Mutating a nanobody against the thioesterase YigI

The target was the medium/long-chain acyl-CoA thioesterase YigI from Flavobacteriia.

Target sequence: MTPEKKELIVASFNRSETLKFYNASLVECKTDFISIKIPKQQMMTRKHGMFNGAMIASLVDVSSGYAAVSHYDDDCYVVTVELKVNYLRPALGDYLLSKAYVIKGGKKISTIRTEIFTVDEKTSKETHVATSLVTMMRIK

Starting nanobody, numbered sequentially along the chain: QLQLVESGGGLVQAGGSMRLSCAASGSIINSLMGWHRQAPGKQRELVAAILFGLTKYDDSVKGRFTISRDNTKNTVYLQMNSLKVEDTAVYYCAREPSVFSPRIYWGQGTQVTVSS

Predicted structure:
Amino acid sequence: MTPEKKELIVASFNRSETLKFYNASLVECKTDFISIKIPKQQMMTRKHGMFNGAMIASLVDVSSGYAAVSHYDDDCYVVTVELKVNYLRPALGDYLLSKAYVIKGGKKISTIRTEIFTVDEKTSKETHVATSLVTMMRIK
Amino acid sequence: QLQLVESGGGLVQAGGSMRLSCAASGSIINSLMGWHRQAPGKQRELVAAILFGLTKYDDSVKGRFTISRDNTKNTVYLQMNSLKVEDTAVYYCAREPSVFSPRIYWGQGTQVTVSS
Repeated sequence: MTPEKKELIVASFNRSETLKFYNASLVECKTDFISIKIPKQQMMTRKHGMFNGAMIASLVDVSSGYAAVSHYDDDCYVVTVELKVNYLRPALGDYLLSKAYVIKGGKKISTIRTEIFTVDEKTSKETHVATSLVTMMRIK
Repeated sequence: QLQLVESGGGLVQAGGSMRLSCAASGSIINSLMGWHRQAPGKQRELVAAILFGLTKYDDSVKGRFTISRDNTKNTVYLQMNSLKVEDTAVYYCAREPSVFSPRIYWGQGTQVTVSS
């Protein structure tokens, strides 16, 4: 990834009020791989101490979008065409961690695999809580 | 063009209550919706935000203000209780529909004045 491309992604990440709402941080930013962390906040633990499923799907969408953007060298925009999430285990832990991998980046269509984990902050144990397949489309 | 229209502001005595409304011209179901305020001579600050079933509040209003939304009416509310003079500000509705092309849509603002 060029330094210029990385700067574009980081700037976009820092502008988002949604990512600020989540207290999200960009853990890894490489060509075809994005990792985002969301710490647990009081608002997220309203039921049984679990991260809610809509929030997990939102993290899948955001992580997959930045992964798709990371595939291209230029300043580009992507939209989500399709997103399927399978929830595997209760999302109990101190923070969410996404790992989004570009499986295939075409001229217009990208296929992304995004895995979601909860992480126990004391032990660093990762629990696989969701898996997803995402289709992104470049529109510019 | 997406539009946000605030209503419900006005004059209220300290200790009183007021509800602000923000009507959107389109769907808000997948958007981060928020209320910001700007007091005279100060910068605009986030007061409350809602995304799906999650809510977040500035510490100065926690326990007194409640953000909610009605997706069938594309409307966001701010219920303000136990109002203080320092809550006096112009209150703005904000919408962020997408992270990848982040554009924040702002309403025109509604004045809230809390008198002692």

All structures and changes in binding were computed, and none was measured.

1. The first trial made L54G and F100R in the starting nanobody. In CDR2, L54 lay against target F21, M43 and M44; in CDR3, F100 covered target V62, G65 and Y66. The variant was predicted to be far less able to bind. R100 kept those neighbors and added hydrogen bonds and a salt bridge to target D61, but G54 only grazed target F21 and M43. Lost hydrophobic packing may have outweighed the polar gains, though neither mutation was tested alone.

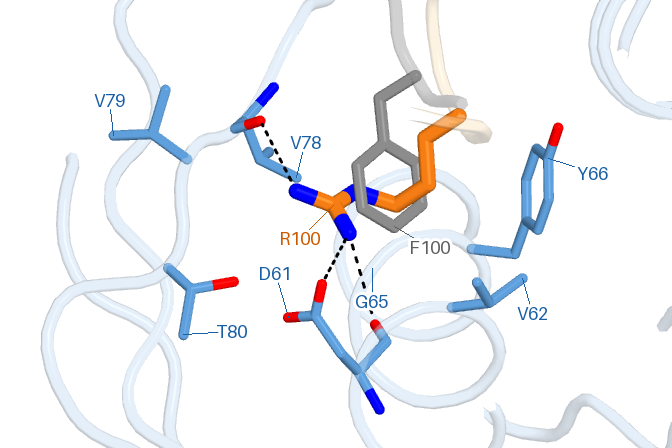
F100R near target D61, V62, G65 and Y66, with the old side chain gray, the new one orange and target residues blue. The close-ups each come from a single predicted structure, whose polar contacts are dashed; the text goes by what most predictions agree on, which may be fewer bonds.

2. L32R and F52Y came next. L32, in CDR1, touched target E17, T18 and F21, and F52, in CDR2, touched target A54. Checked in silico, the pair looked like a large downgrade. No reliable binding pose emerged, so contacts could not explain it. Arginine may have been a poor substitute beside the ring of target F21, even with acidic E17 nearby.

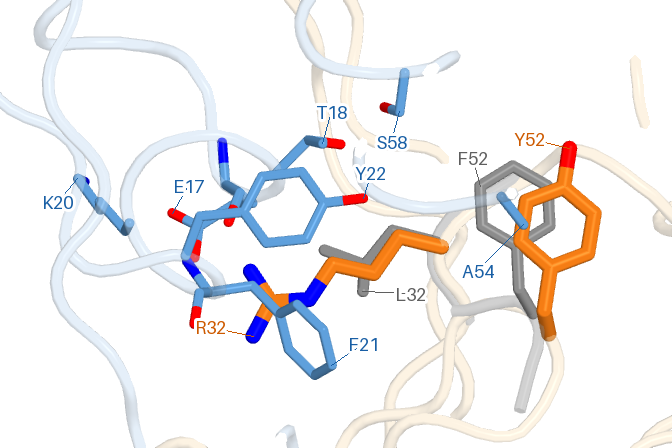
L32R and F52Y laid onto the baseline pose, near target E17, T18, F21 and A54.

3. F52I was paired with K56V. F52 touched target A54, while K56 rested on target F21 and hydrogen-bonded to N23, Q41 and the backbone of K20 and F21. Swapped into the baseline, the mutations severely impaired predicted binding. The variant could not be placed with confidence. Valine cannot make lysine's side-chain hydrogen bonds, a plausible cost, although I52 may also have contributed.

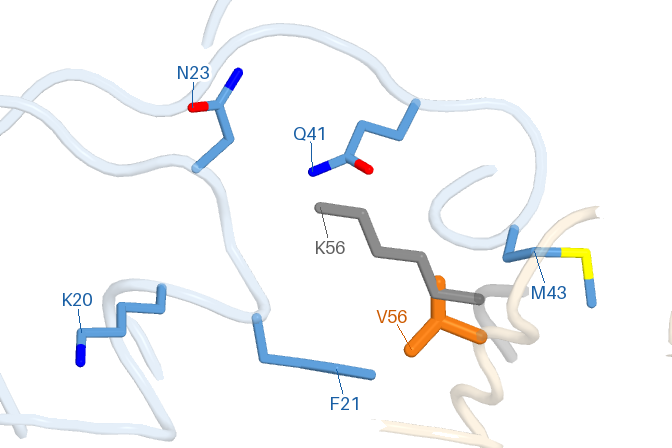
K56V with target K20, F21, N23 and Q41.

4. T55A and K56F changed adjacent CDR2 residues. T55 only brushed target F21 and M43, whereas K56 bonded to target K20, F21, N23 and Q41. Per the model, the pair probably lowered affinity a great deal. Again there was no dependable pose. Both this variant and the previous one lacked the lysine's amino group, suggesting that hydrophobic bulk could not replace it.

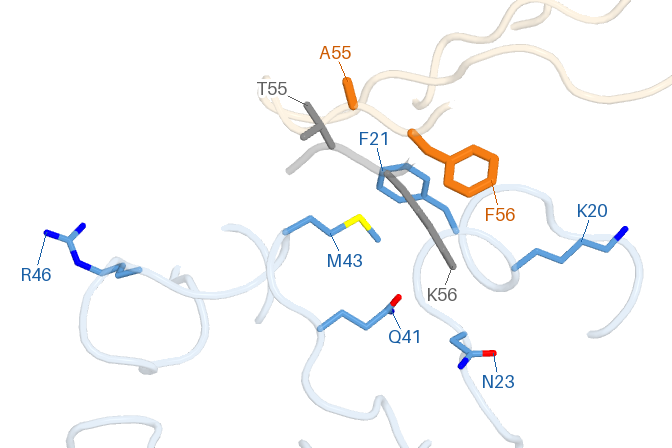
K56F and T55A with target K20, F21, N23, Q41 and M43.

5. T55W alone enlarged the threonine that skimmed target F21 and M43. The predicted change in binding was essentially none, and the mutation was not kept. W55 leaned on target R46, and binder F52, S98 and F100 gained contacts with target M55, S58 and D61, respectively. These additions brought no evident benefit, so position 55 seemed peripheral.

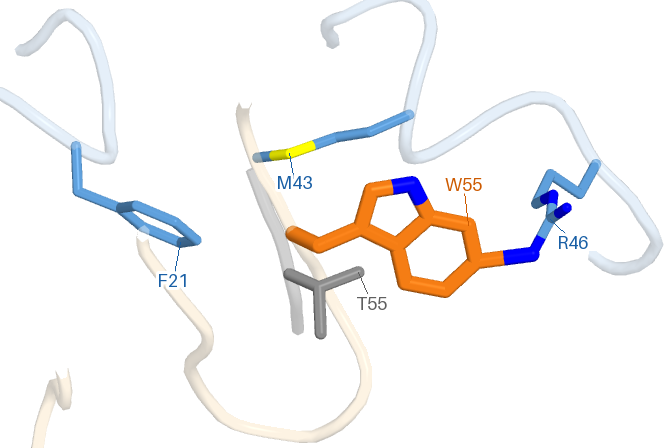
T55W with target F21, M43 and R46.

6. L51V and F52H altered CDR2 where L51 met target F21 and Y22, and F52 met target A54. With both on the binder, computed binding was about flat against the baseline, which stayed unchanged. V51 retained only target F21, H52 made glancing contact with target Y22, and the backbone of binder P102 gained a hydrogen bond to target R15. The lost packing was apparently either minor or offset.

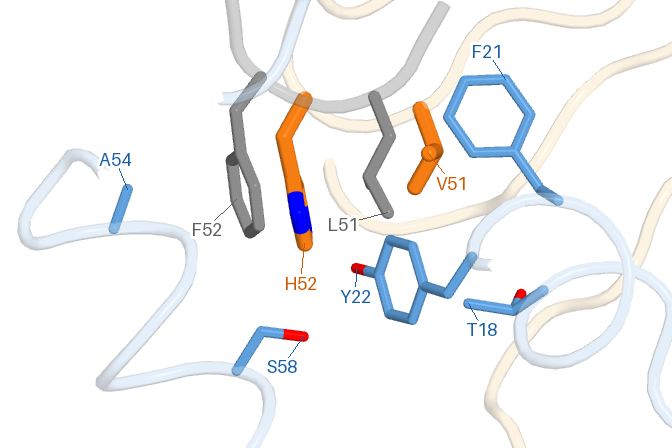
L51V and F52H with target F21, Y22 and A54.

7. P102T and I104L were made in CDR3, where P102 grazed target R15 and I104 lay against target E17. The variant was predicted to be about as able to bind as the baseline and was not carried forward. T102 and L104 reproduced the old contacts, which probably explained the indifference.

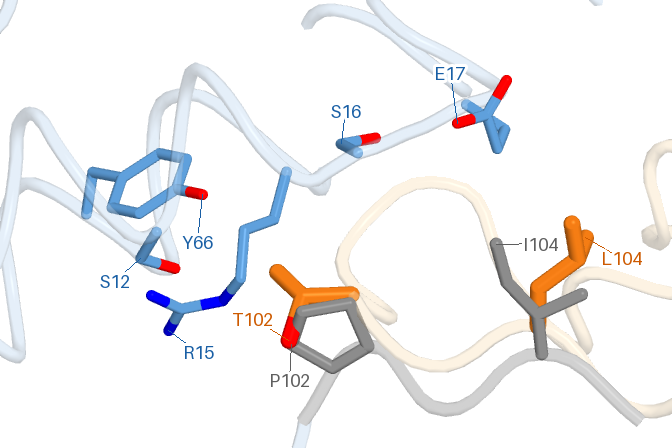
P102T and I104L with target R15, S16 and E17.

8. L32R and F52R put arginines in place of the leucine on target E17, T18 and F21 and the phenylalanine on target A54. In silico, this looked like a major downgrade. The model found no convincing pose. L32R was shared with trial 2, which cast suspicion on a long, charged side chain at position 32 without isolating its effect.

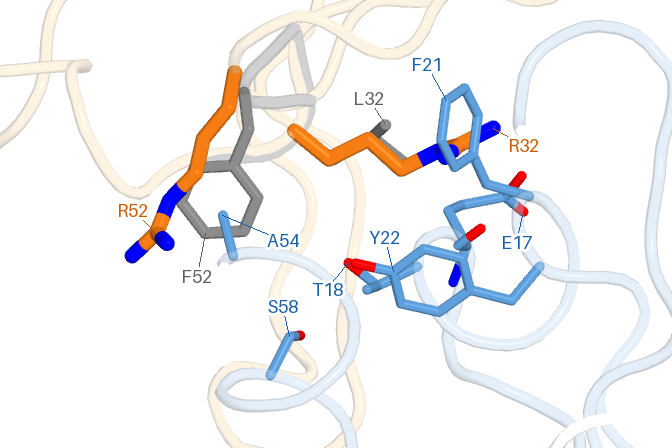
L32R and F52R laid onto the baseline pose, near target E17, T18, F21 and A54.

9. A49I and L54V changed two CDR2 residues that touched target F21, with L54 also reaching target M43 and M44. Introduced into the baseline, they sharply impaired modelled binding. Without a trustworthy pose, the cause remained uncertain. Isoleucine might have crowded target F21, or valine might have fallen short of the methionines.

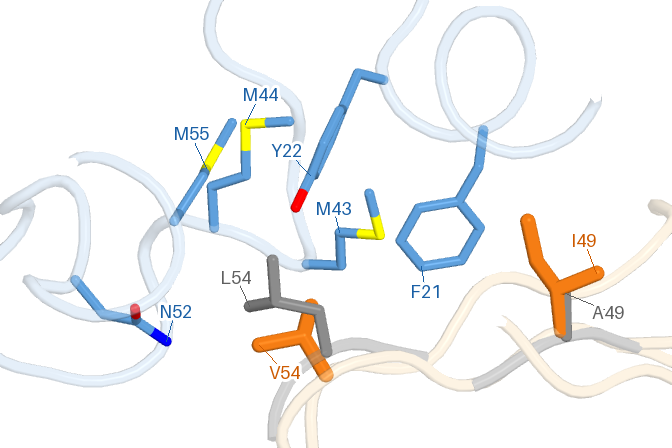
L54V and A49I laid onto the baseline pose, near target F21, M43 and M44.

10. L54M alone replaced the leucine lying against target F21, M43 and M44. According to the model, it probably boosted affinity, and the variant became the baseline. M54 kept those partners and also reached target M55, as did binder F52. The longer, unbranched and still hydrophobic side chain likely fitted further into this methionine-rich patch.

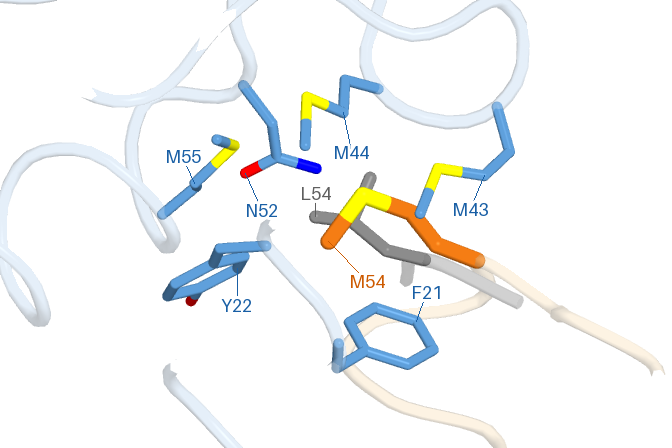
L54M with target F21, M43, M44 and M55.

11. F52L and F100H followed. In the new baseline, F52 touched target A54, M55 and S58. F100 contacted target D61, V62, G65, Y66, V69 and V78, with a backbone hydrogen bond to D61. Predicted binding went up against the baseline, and both mutations were kept. L52 touched only target A54, while H100 hydrogen-bonded to the backbone of target D61 and sat against V62, G65 and V78. A compact ring able to hydrogen-bond may have suited this partly polar site, but its contribution could not be separated from that of L52.

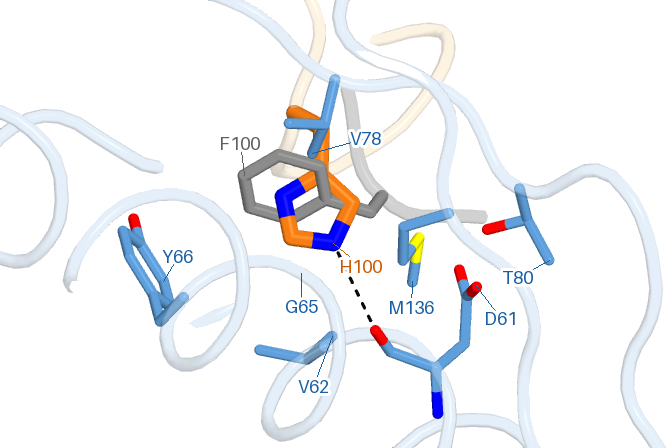
F100H with target D61, V62, G65 and V78.

12. L51S was combined with T55W. L51 rested on target F21 and Y22, and T55 skimmed target F21 and M43. The pair was predicted to leave the nanobody much less able to bind. S51 kept both neighbors and hydrogen-bonded to target Y22, and W55 met target M43. However, binder K56, V99 and P102 lost contacts with target N23, Y66 and Y77, respectively. Since T55W had been neutral on an earlier baseline, the likelier cause was a small polar serine facing two aromatic rings.

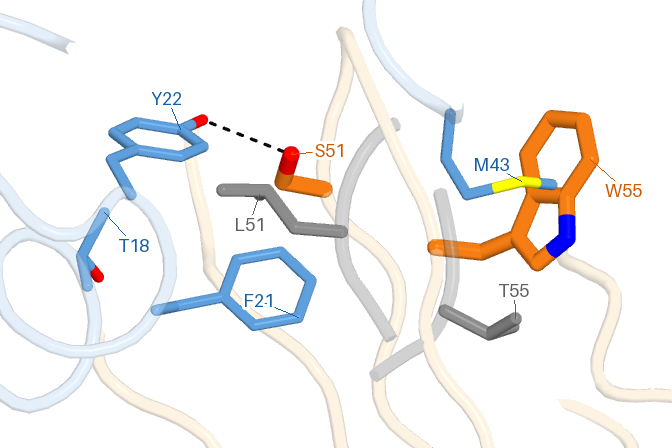
L51S and T55W with target F21, Y22 and M43.

13. T55P and P102I added one proline and removed another. T55 scarcely met target F21 and M43, and P102 now lay against target Y77. Checked computationally, the pair looked like a steep downgrade. I102 still touched target Y77, P55 grazed target M43, and binder K56 gained contact with that methionine, so the contacts offered little explanation. Changing the backbone constraints of either loop may have been responsible.

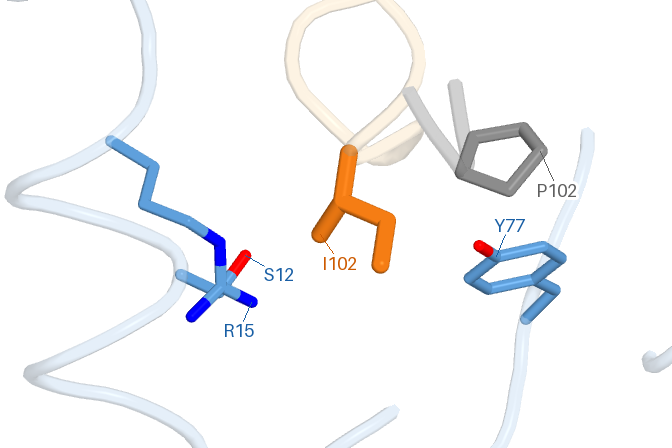
P102I with target S12, R15 and Y77.

14. M54G was tried with the reversion H100F. M54 contacted target F21, M43, M44 and M55, while H100 bonded to the backbone of target D61 and touched V62, G65 and V78. Swapped into the baseline, the pair greatly impaired predicted binding. G54 hardly reached target F21 and M43, and F100 packed broadly but lacked the hydrogen bond. As in trial 1, vacating the hydrophobic patch was a likely cost, possibly compounded here by losing histidine.

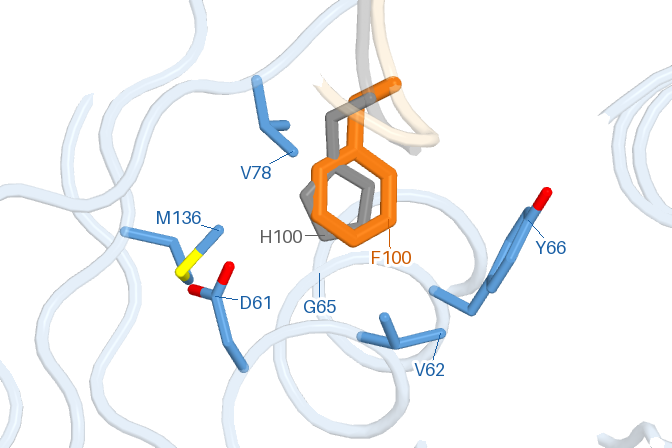
H100F with target D61, V62, G65, Y66 and V78.

15. L52I alone exchanged the leucine touching target A54 for its isomer. Per the model, it probably lowered affinity, so leucine stayed. I52 made no consistent contact with the target. As the two are similarly hydrophobic, shape was the likely reason: branching next to the backbone may have held the side chain away from target A54.

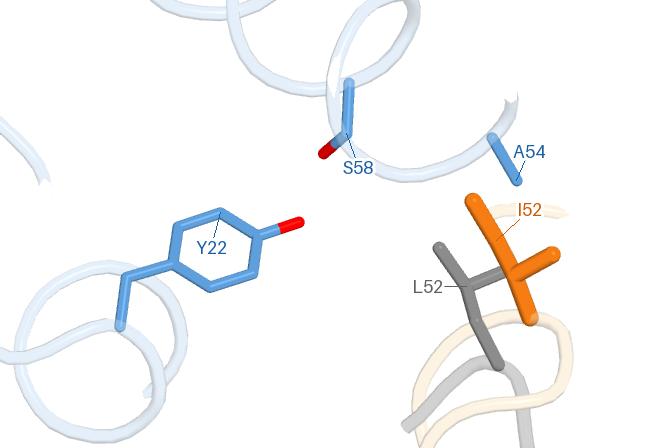
L52I with target Y22, A54 and S58.

16. L51Y was paired with S101P. L51 touched target F21 and Y22, while S101, in CDR3, had no stable target contact. The computed change in binding was an increase, and both mutations entered the baseline. Y51 spanned target T18, F21, Y22 and S58, and P101 settled against target Y66, V69 and Y77. Binder H36 and S98 gained hydrogen bonds to target E17 and D61, respectively, while binder V99 left target T18, L19 and V62 for Y77. Wider aromatic packing and a stiffer, repositioned CDR3 could each have helped; the trial did not separate them.

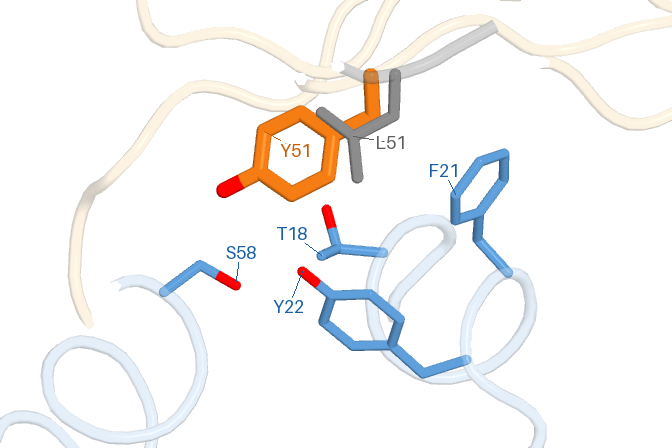
L51Y with target T18, F21, Y22 and S58.

17. The reversion M54L was combined with P102G. M54 lay among target F21, M43, M44 and M55, and P102 now touched target S16 and Y66. Modelled binding fell far below the baseline. L54 reached only target F21 and M43. The backbones of binder G102 and P101 bonded to target R15 and S12, but binder Y51, S98 and V99 lost contacts with target S58, D61 and Y77, respectively. Shorter reach at position 54 and a looser CDR3 were both plausible causes.

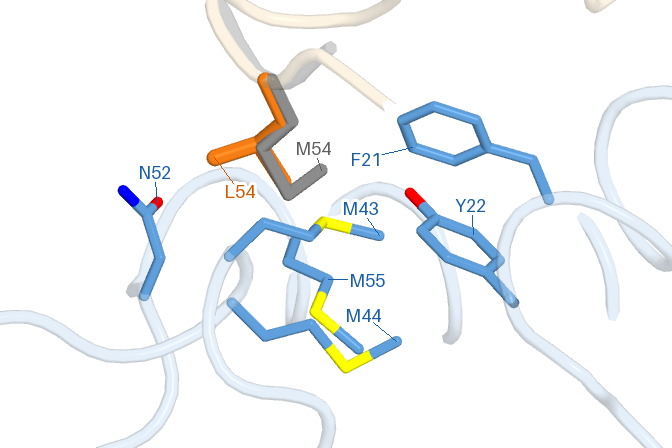
M54L with target F21, M43, M44 and M55.

The best design overall was the baseline set in trial 16, carrying L51Y, F52L, L54M, F100H and S101P. It was predicted to bind far better than the starting nanobody, and its interface was modelled with confidence.

Final sequence: QLQLVESGGGLVQAGGSMRLSCAASGSIINSLMGWHRQAPGKQRELVAAIYLGMTKYDDSVKGRFTISRDNTKNTVYLQMNSLKVEDTAVYYCAREPSVHPPRIYWGQGTQVTVSS

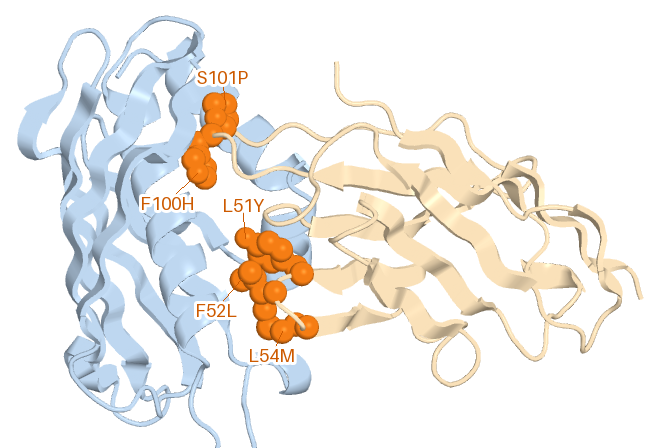
The whole final complex, with the target pale blue, the binder pale orange and side chains that differ from the start as orange spheres.

The predictions favored a binder that surrounded target F21, here with L32, A49, Y51, M54 and K56. The clearest preference was for a long, flexible hydrophobic side chain at binder position 54, where methionine reached target M43, M44 and M55 and improved predicted binding by itself. Tyrosine at 51 and leucine at 52 were each favored as part of a pair, and leucine outperformed isoleucine in a direct comparison.

In CDR3, the predictions favored histidine at 100, which in the final model hydrogen-bonded to target D61 and, backbone to backbone, to target V78. Prolines at 101 and 102 packed around target Y66. All three positions were tested only in paired mutations. Polar contacts completed the interface: binder K56 bonded to target N23, Q41 and the backbone of K20 and F21, binder S98 to target D61, and framework H36 to target E17. Binder E96 bonded along target S16 to T18, although it, S98 and H36 were never mutated.

The predictions disfavored variants with glycine or valine at binder position 54, serine at 51, arginine at 32, isoleucine at 49, proline at 55, a hydrophobic replacement for K56, or glycine or isoleucine at 102, though each came with a second mutation. A new hydrogen bond or salt bridge did not rescue predicted binding in variants that gave up hydrophobic bulk beside target F21.